User: The target is a SnoaL-like domain-containing protein from Streptosporangiaceae.

Target sequence: MIWGIRVNDQNAALIRTFYDAFGRRDADAMERCYHPDATFGDPVFQELEGRDRVMGMWRMLLGRNHDIAVAVRDVSARDHDGEAHWTARYTFGRTGREVVNEIDALFRFEGGLIIRHHDEFDFKHWSKMALGRPVGLFFGWTPMFRATIRGRAMRSLEEFMNVG

Starting minibinder: MLSPEEFDANVEELQKKNGTAKLSPEEEAAAYEELKRIPPPNPEAAELLESLRDPDDPYAKKDVFI

Predicted starting complex, target first:
């Protein structure tokens, strides 16, 4: 026990439930882990507001990718915040390359639900895996390339949610 | 209990570590101009960048960025 910090087993179990559902491709179970007002951000999808938009992103990802393998470790949580490390392993369709992305997740909780979720990963490393060397190494360090990927992703999400 | 401000600070620290800090519109425009001055290492790199910006790109509905 750390002085002044209370471990919260229920919130830690919530994190594990989310990633177990993700690995089973059970989007409805993932959705039940989120507060209705949840927000999400990562290097690509900046500041998705509302559970519906967050789940739009996850459903789009699952619909586009059929081989993603999800593993989680280093799960820790307190009454109001928590963290985990998770791995996404999949084939990047454009290049056929295998990506094994290592992702740090930060969470805030309200009422036993995820109300804030931030994923973070090394974008340069992702670029090398997905695009290969030297193309991926060249582009992975430039802010403009990252902005281009963000624009593509946000447009895709908007189209996905407007059709669905 | 982490305040929302302390949570944001932790996110910013992680972004610095990973080189993913959020850019202002001005910073993004400057980065775009800087990239135009650097020739891509080969024709495939140039083609990739153009295709990512093209709404009719055949991979527009296939790419997963995670």

Reply: All structures and binding effects discussed here are computed, not measured.

User: What does T20->E/L49->Y/A60->T do to the binder? T20 hydrogen-bonds to target E120, L49 grazes target F139, and A60's backbone bonds to target R64.

Reply: The mutant ranks lower than the start and is dropped. It has no reliable pose, but glutamate may be repelled by target E120.

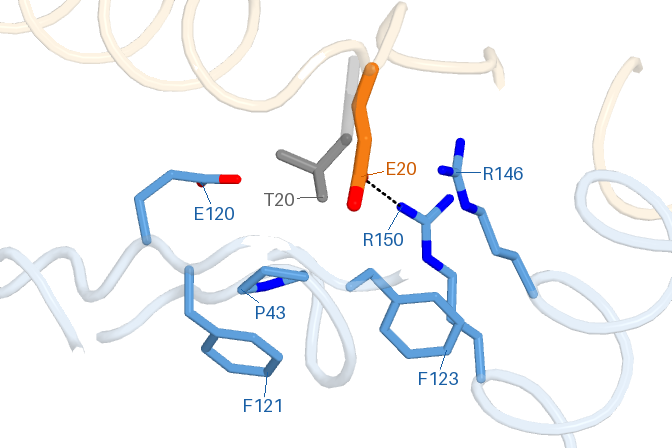
T20->E near target P43 and E120, with the old side chain gray, the new one orange and target residues blue. Only one of the repeated predictions is pictured each time, with dashes for its possible hydrogen bonds; only those that persist from model to model count as bonds in the text.

User: And Q15->N/L49->D/A60->W/D63->M? Q15 touches target E120, and D63 forms salt bridges with target R94 and R152.

Reply: It is predicted to bind far worse. Its placement is uncertain, though neutral methionine cannot keep those bridges.

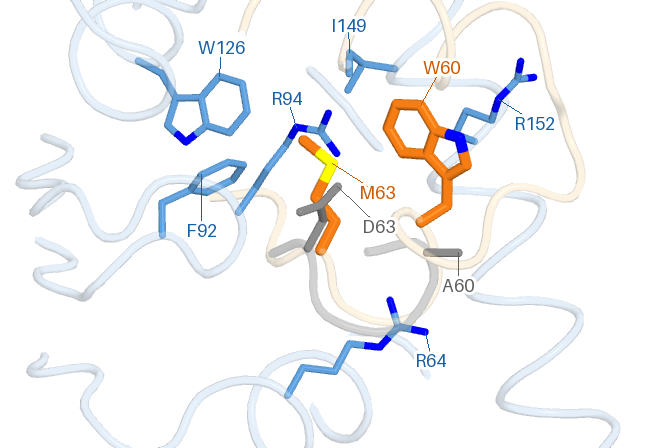
D63->M/A60->W near target R64, R94 and R152.

User: What about F7->I/A21->Y/S51->Q? F7 lies against target L106 and F107, while A21 and S51 hydrogen-bond to target arginines.

Reply: This ranks lower, without a dependable structure. Isoleucine may cover less of the target strand than a ring does.

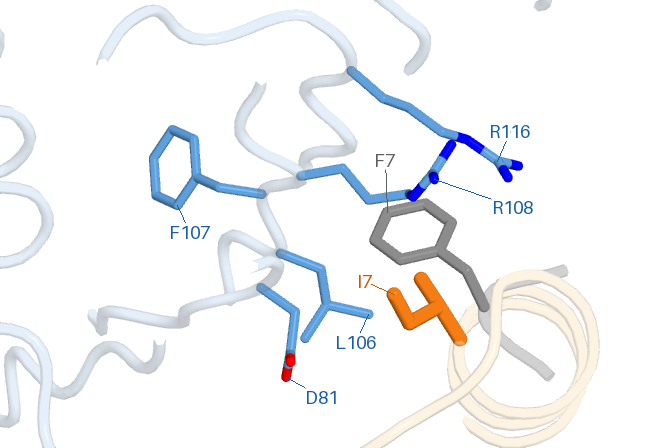
F7->I near target L106, F107 and R108.

User: How does F7->D/L52->R/D54->E fare? L52 contacts target F145 and I149, and D54's backbone bonds to target R152.

Reply: It is predicted to destabilize the complex greatly. The pose is unresolved, but putting charges at two hydrophobic contacts is plausibly costly.

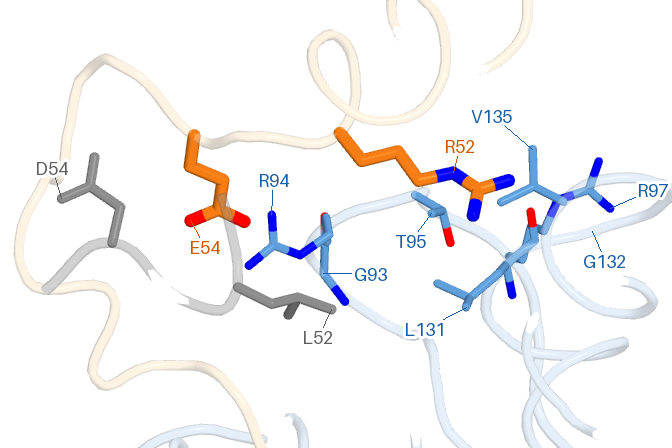
L52->R/D54->E laid onto the earlier pose, near target R94 and L131.

User: Consider V11->Y/S51->W/R53->I. V11 touches target H118, S51 bonds to target R94, and R53 brushes target T148.

Reply: It ranks about the same, so the start remains the best design so far. Y11 adds target L106 and E120, and W51 reaches target F92, but lost hydrogen bonds may offset this packing.

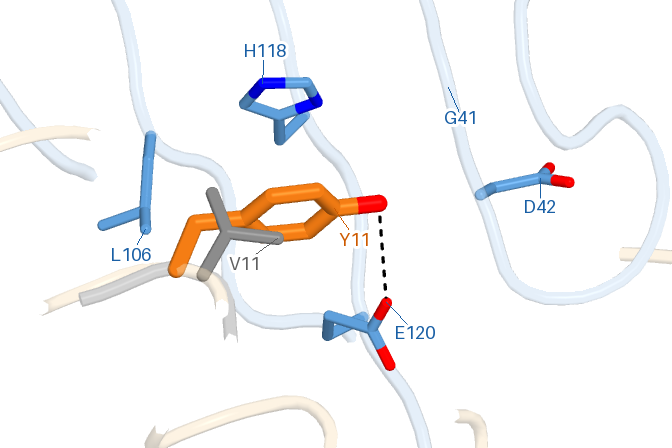
V11->Y near target L106, H118 and E120.

User: And E28->Q/Y32->A/L52->S/A60->K? E28 pairs with target R150, Y32 grazes target M144, and L52 rests on target F145.

Reply: Predicted binding is worse. K60 pairs with target E159, which apparently cannot repay the loss of E28's salt bridge and L52's packing.

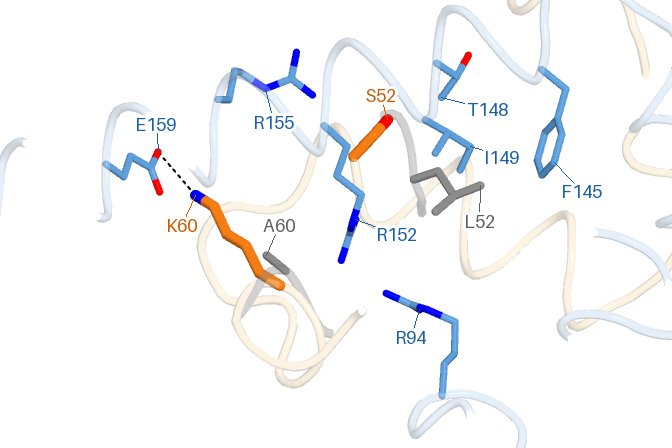
L52->S/A60->K near target F145, I149 and E159.

User: What of M1->T/T20->E/D54->E/V64->L? M1 touches target H80, and V64 touches target L61 and R64.

Reply: It ranks lower. No trustworthy pose shows why, although E20 may again be repelled by target E120.

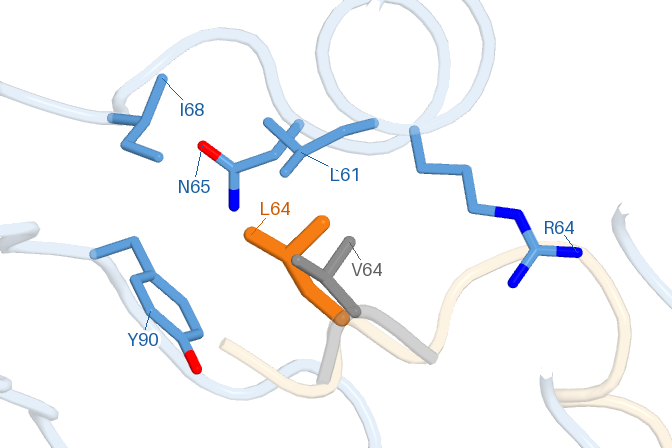
V64->L near target L61, R64 and Y90.

User: How about N18->H/L35->E/D54->N? N18 in helix 1 meets target E120 through D122, L35 in helix 2 touches target M144, and D54 bonds to target R152.

Reply: This ranks far higher and becomes the best design so far, carrying all three replacements forward. H18 hydrogen-bonds to target D104, and N54 keeps its backbone bond. E35 bonds to target T142 and the backbone of target M144 and F145, probably capping a helix start, where free amide groups welcome a carboxylate. No replacement can be credited alone.

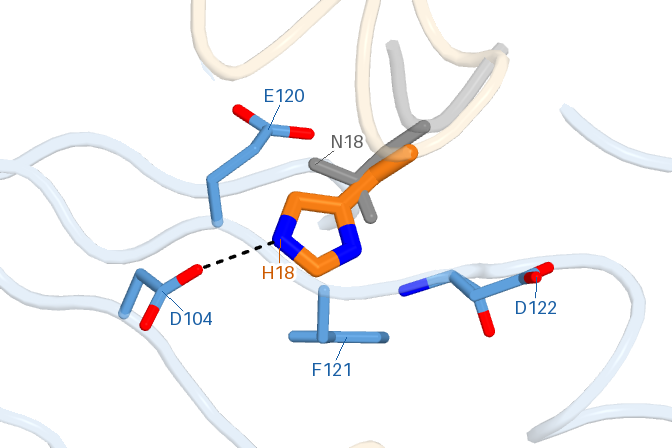
N18->H near target D104, E120 and D122.

User: And F7->W/N10->R/P55->D/Y59->H? F7 covers target L106, which N10 grazes; P55 brushes target R152, and Y59 touches target G93 and R94.

Reply: It is predicted to stabilize the complex, and all four join the best design so far. W7 retains the old ring's partners, and H59 keeps target R94. R10 pairs with target E83, and D55 with target R152 and R155, so matching charges may explain the gain.

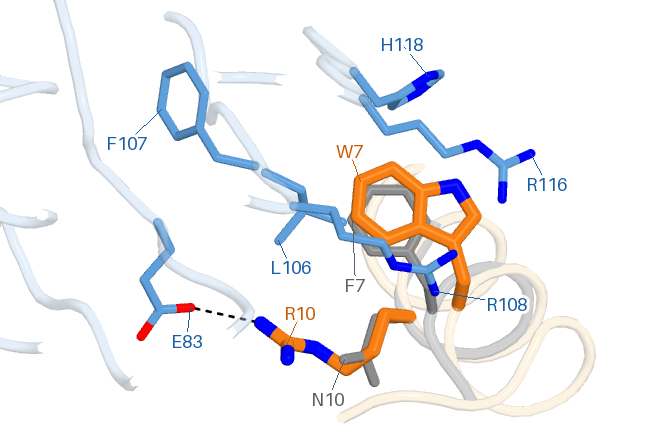
F7->W/N10->R near target E83, L106 and R108.

User: What does R10->V/K36->W/V64->T/F65->W do? R10 pairs with target E83, K36 skims target M144, V64 bonds to target Y90, and F65 contacts target V44 and W126.

Reply: It ranks far lower and is discarded. W65 touches more of the target, but V10 loses the salt bridge and T64 the backbone bond, which may matter more.

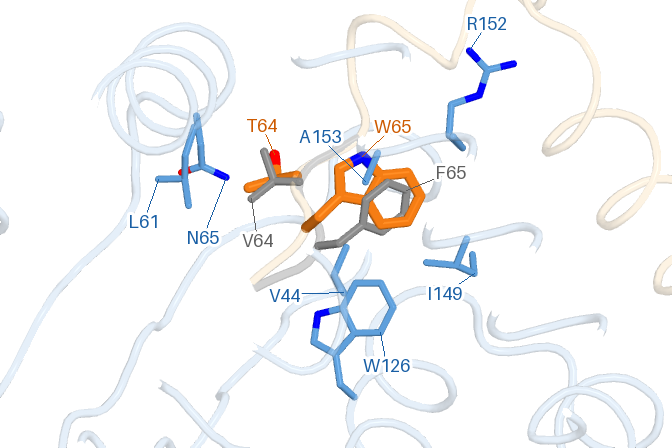
F65->W/V64->T near target V44, L61 and W126.

User: And H18->S/E35->Y/V64->Y? These hydrogen-bond to target D104, T142 and Y90, respectively.

Reply: The mutant is predicted to bind much worse. Y64 finds the backbone of target T91 and G93, but all three original bonds disappear, along with the apparent helix cap, a likely cause.

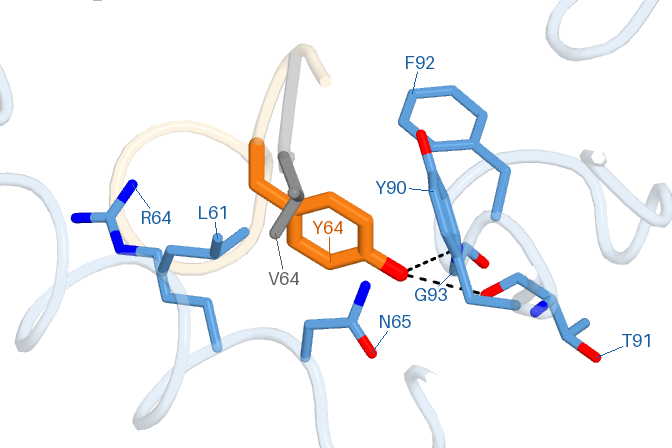
V64->Y near target Y90, T91 and G93.

User: Consider R10->W/S51->R/R53->L/F65->W. R10 pairs with target E83, S51 bonds to target R94, and F65 contacts target W126.

Reply: It ranks lower. Both tryptophans find packing partners, so the missing polar links to target E83 and R94 may be responsible.

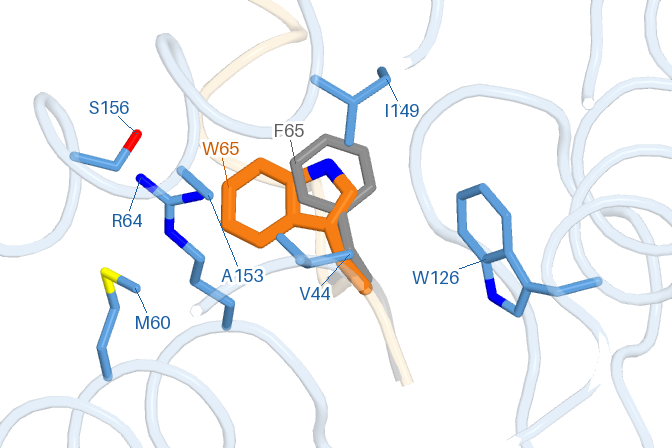
F65->W near target V44, W126 and I149.

User: What about S3->Q/V11->H/H18->Y/E28->L? S3 grazes target R108, V11 touches target H118, H18 bonds to target D104, and E28 now pairs with target R146.

Reply: Strong destabilization is predicted. Y18 still bonds to target D104, and H11 bonds to target H118. Losing E28's bridge and H18's bond to the backbone of target D122 may explain only part of the drop.

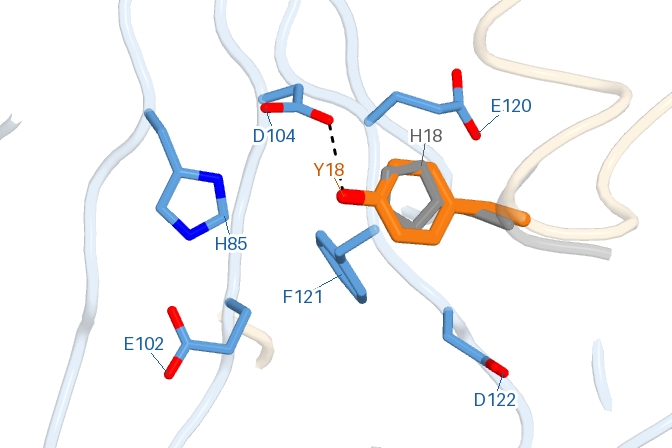
H18->Y near target D104, E120 and D122.

User: And L2->D/P41->W/H59->Q/I66->K? The first three touch target D81, F138 and R94, respectively, while I66 nestles among target W86, Y90 and I103.

Reply: This ranks far lower. K66 pairs with target D42 and D119 but loses backbone bonds to target N101 and W126. Burying lysine in this largely hydrophobic pocket may cost more than those pairs return.

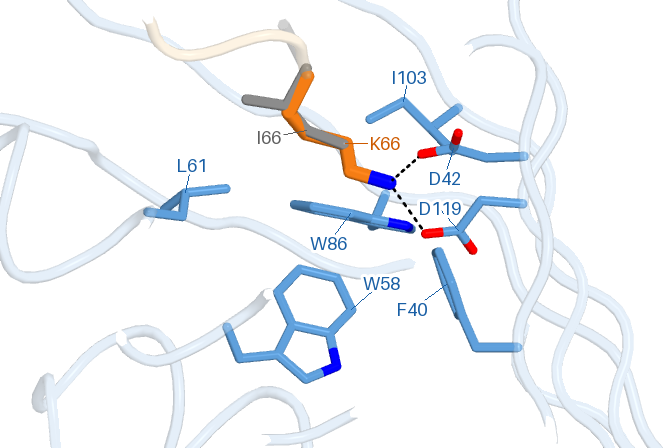
I66->K near target D42, W86 and D119.

User: How does M1->Y/H18->S/D63->N fare? M1 touches target H80, H18 bonds to target D104, and D63 bridges target R94 and R152.

Reply: It is predicted to bind far worse. S18 bonds to target E120 instead, and neutral N63 loses both bridges; either change could contribute.

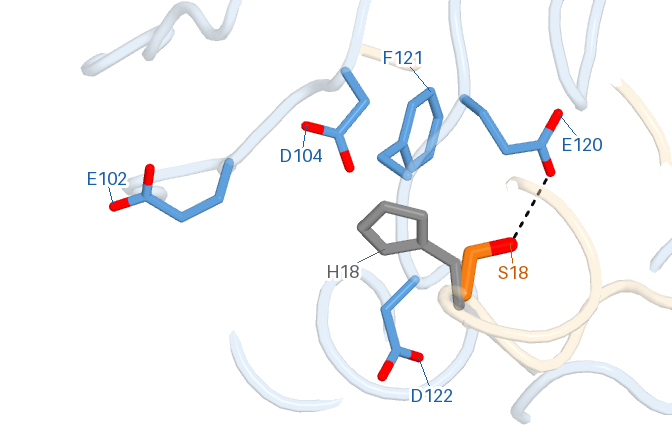
H18->S near target D104 and E120.

User: What of K17->G/Y32->W/L52->D? K17 pairs with target D104, Y32 touches target P143 and M144, and L52 now lies against target R94 and L131.

Reply: It ranks much lower. W32 keeps its partners, but G17 and D52 lose nearly all contact. Glycine may also loosen helix 1.

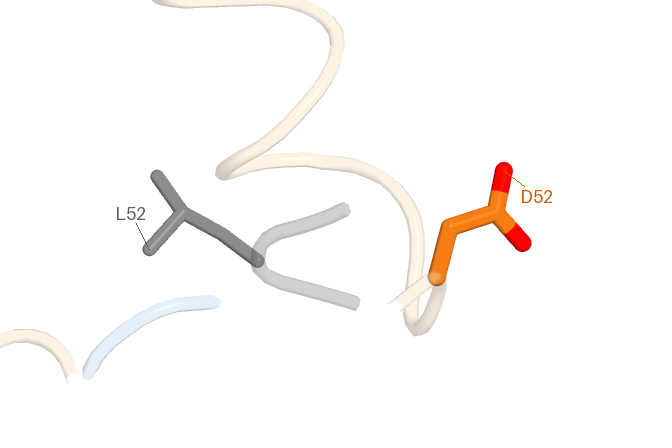
L52->D with the old binder laid onto the new pose and no target residue near enough to draw.

User: And I38->W/L49->I/D55->E/K61->Y? I38 touches target F139, L49 reaches target F145, D55 bridges target R152 and R155, and K61's backbone bonds to target R64.

Reply: These are predicted to destabilize the complex. I49 loses target F145 and E55 keeps only target R155, suggesting that shape matters even when chemistry is conserved.

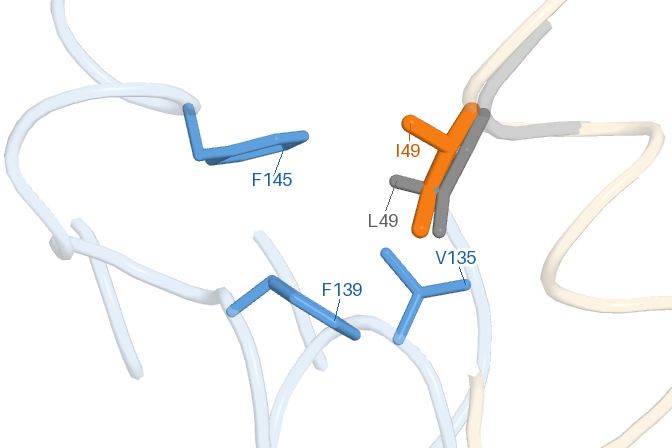
L49->I near target V135, F139 and F145.

User: How about E28->Q/E35->Q/R53->P? E28 pairs with target R146, E35 bonds to target T142, M144 and F145, and R53 skims target T148.

Reply: Predicted binding is far worse. Neither glutamine keeps those bonds, suggesting that the charges matter, though proline may also distort helix 3.

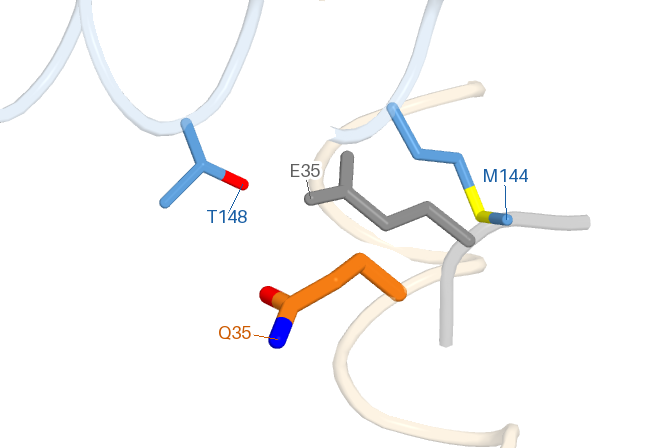
E35->Q near target M144 and T148, with the old binder laid onto the new pose.

User: What does R10->E/E28->L/E35->P/L49->I do? Their target partners include E83, R146, T142 and F145, respectively.

Reply: The mutant ranks lower, and its pose shifts. E10 sits near the like-charged target D81, and P35 makes no lasting contact. Both plausibly hurt, but the shift obscures the cause.

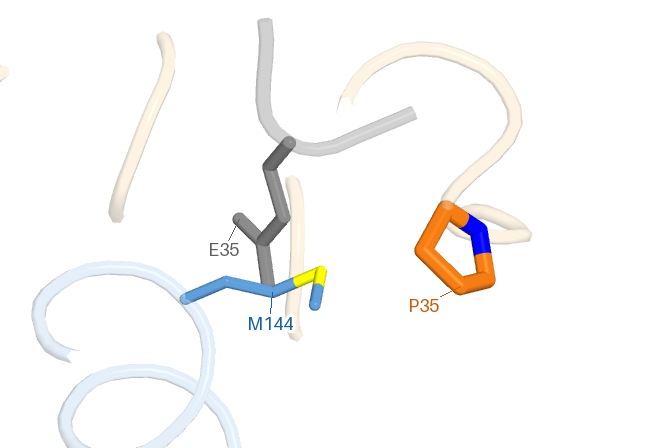
E35->P near target M144, with the old binder laid onto the new pose.

User: Which design is best overall, and what does this target want?

Reply: The best carries F7->W/N10->R/N18->H/L35->E/D54->N/P55->D/Y59->H and ranks far higher than the start.

Its sequence: MLSPEEWDARVEELQKKHGTAKLSPEEEAAAYEEEKRIPPPNPEAAELLESLRNDDDPHAKKDVFI

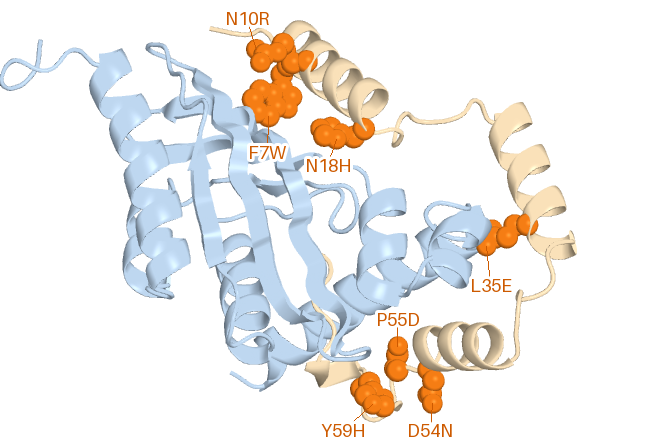
The final complex, with the target pale blue, the binder pale orange and side chains that differ from the start as orange spheres.

In binder helix 1, the predictions favor an aromatic residue at 7, positive charges at 10 and 17 facing target E83 and D104, and histidine at 18. Helix 2 does best with glutamate at 28, near target R146, and at 35, against the start of the target's helix. Binder leucines 49 and 52 supply hydrophobic packing, aspartates 55 and 63 meet target arginines, and V64, F65 and I66 fill the pocket.

The predictions disfavor charged or small polar residues at binder position 52, lysine at 66, tryptophan at 65, glutamate at 20, and removing the carboxylates at 35 or 63. Because replacements always come in groups, each single-position preference remains an inference.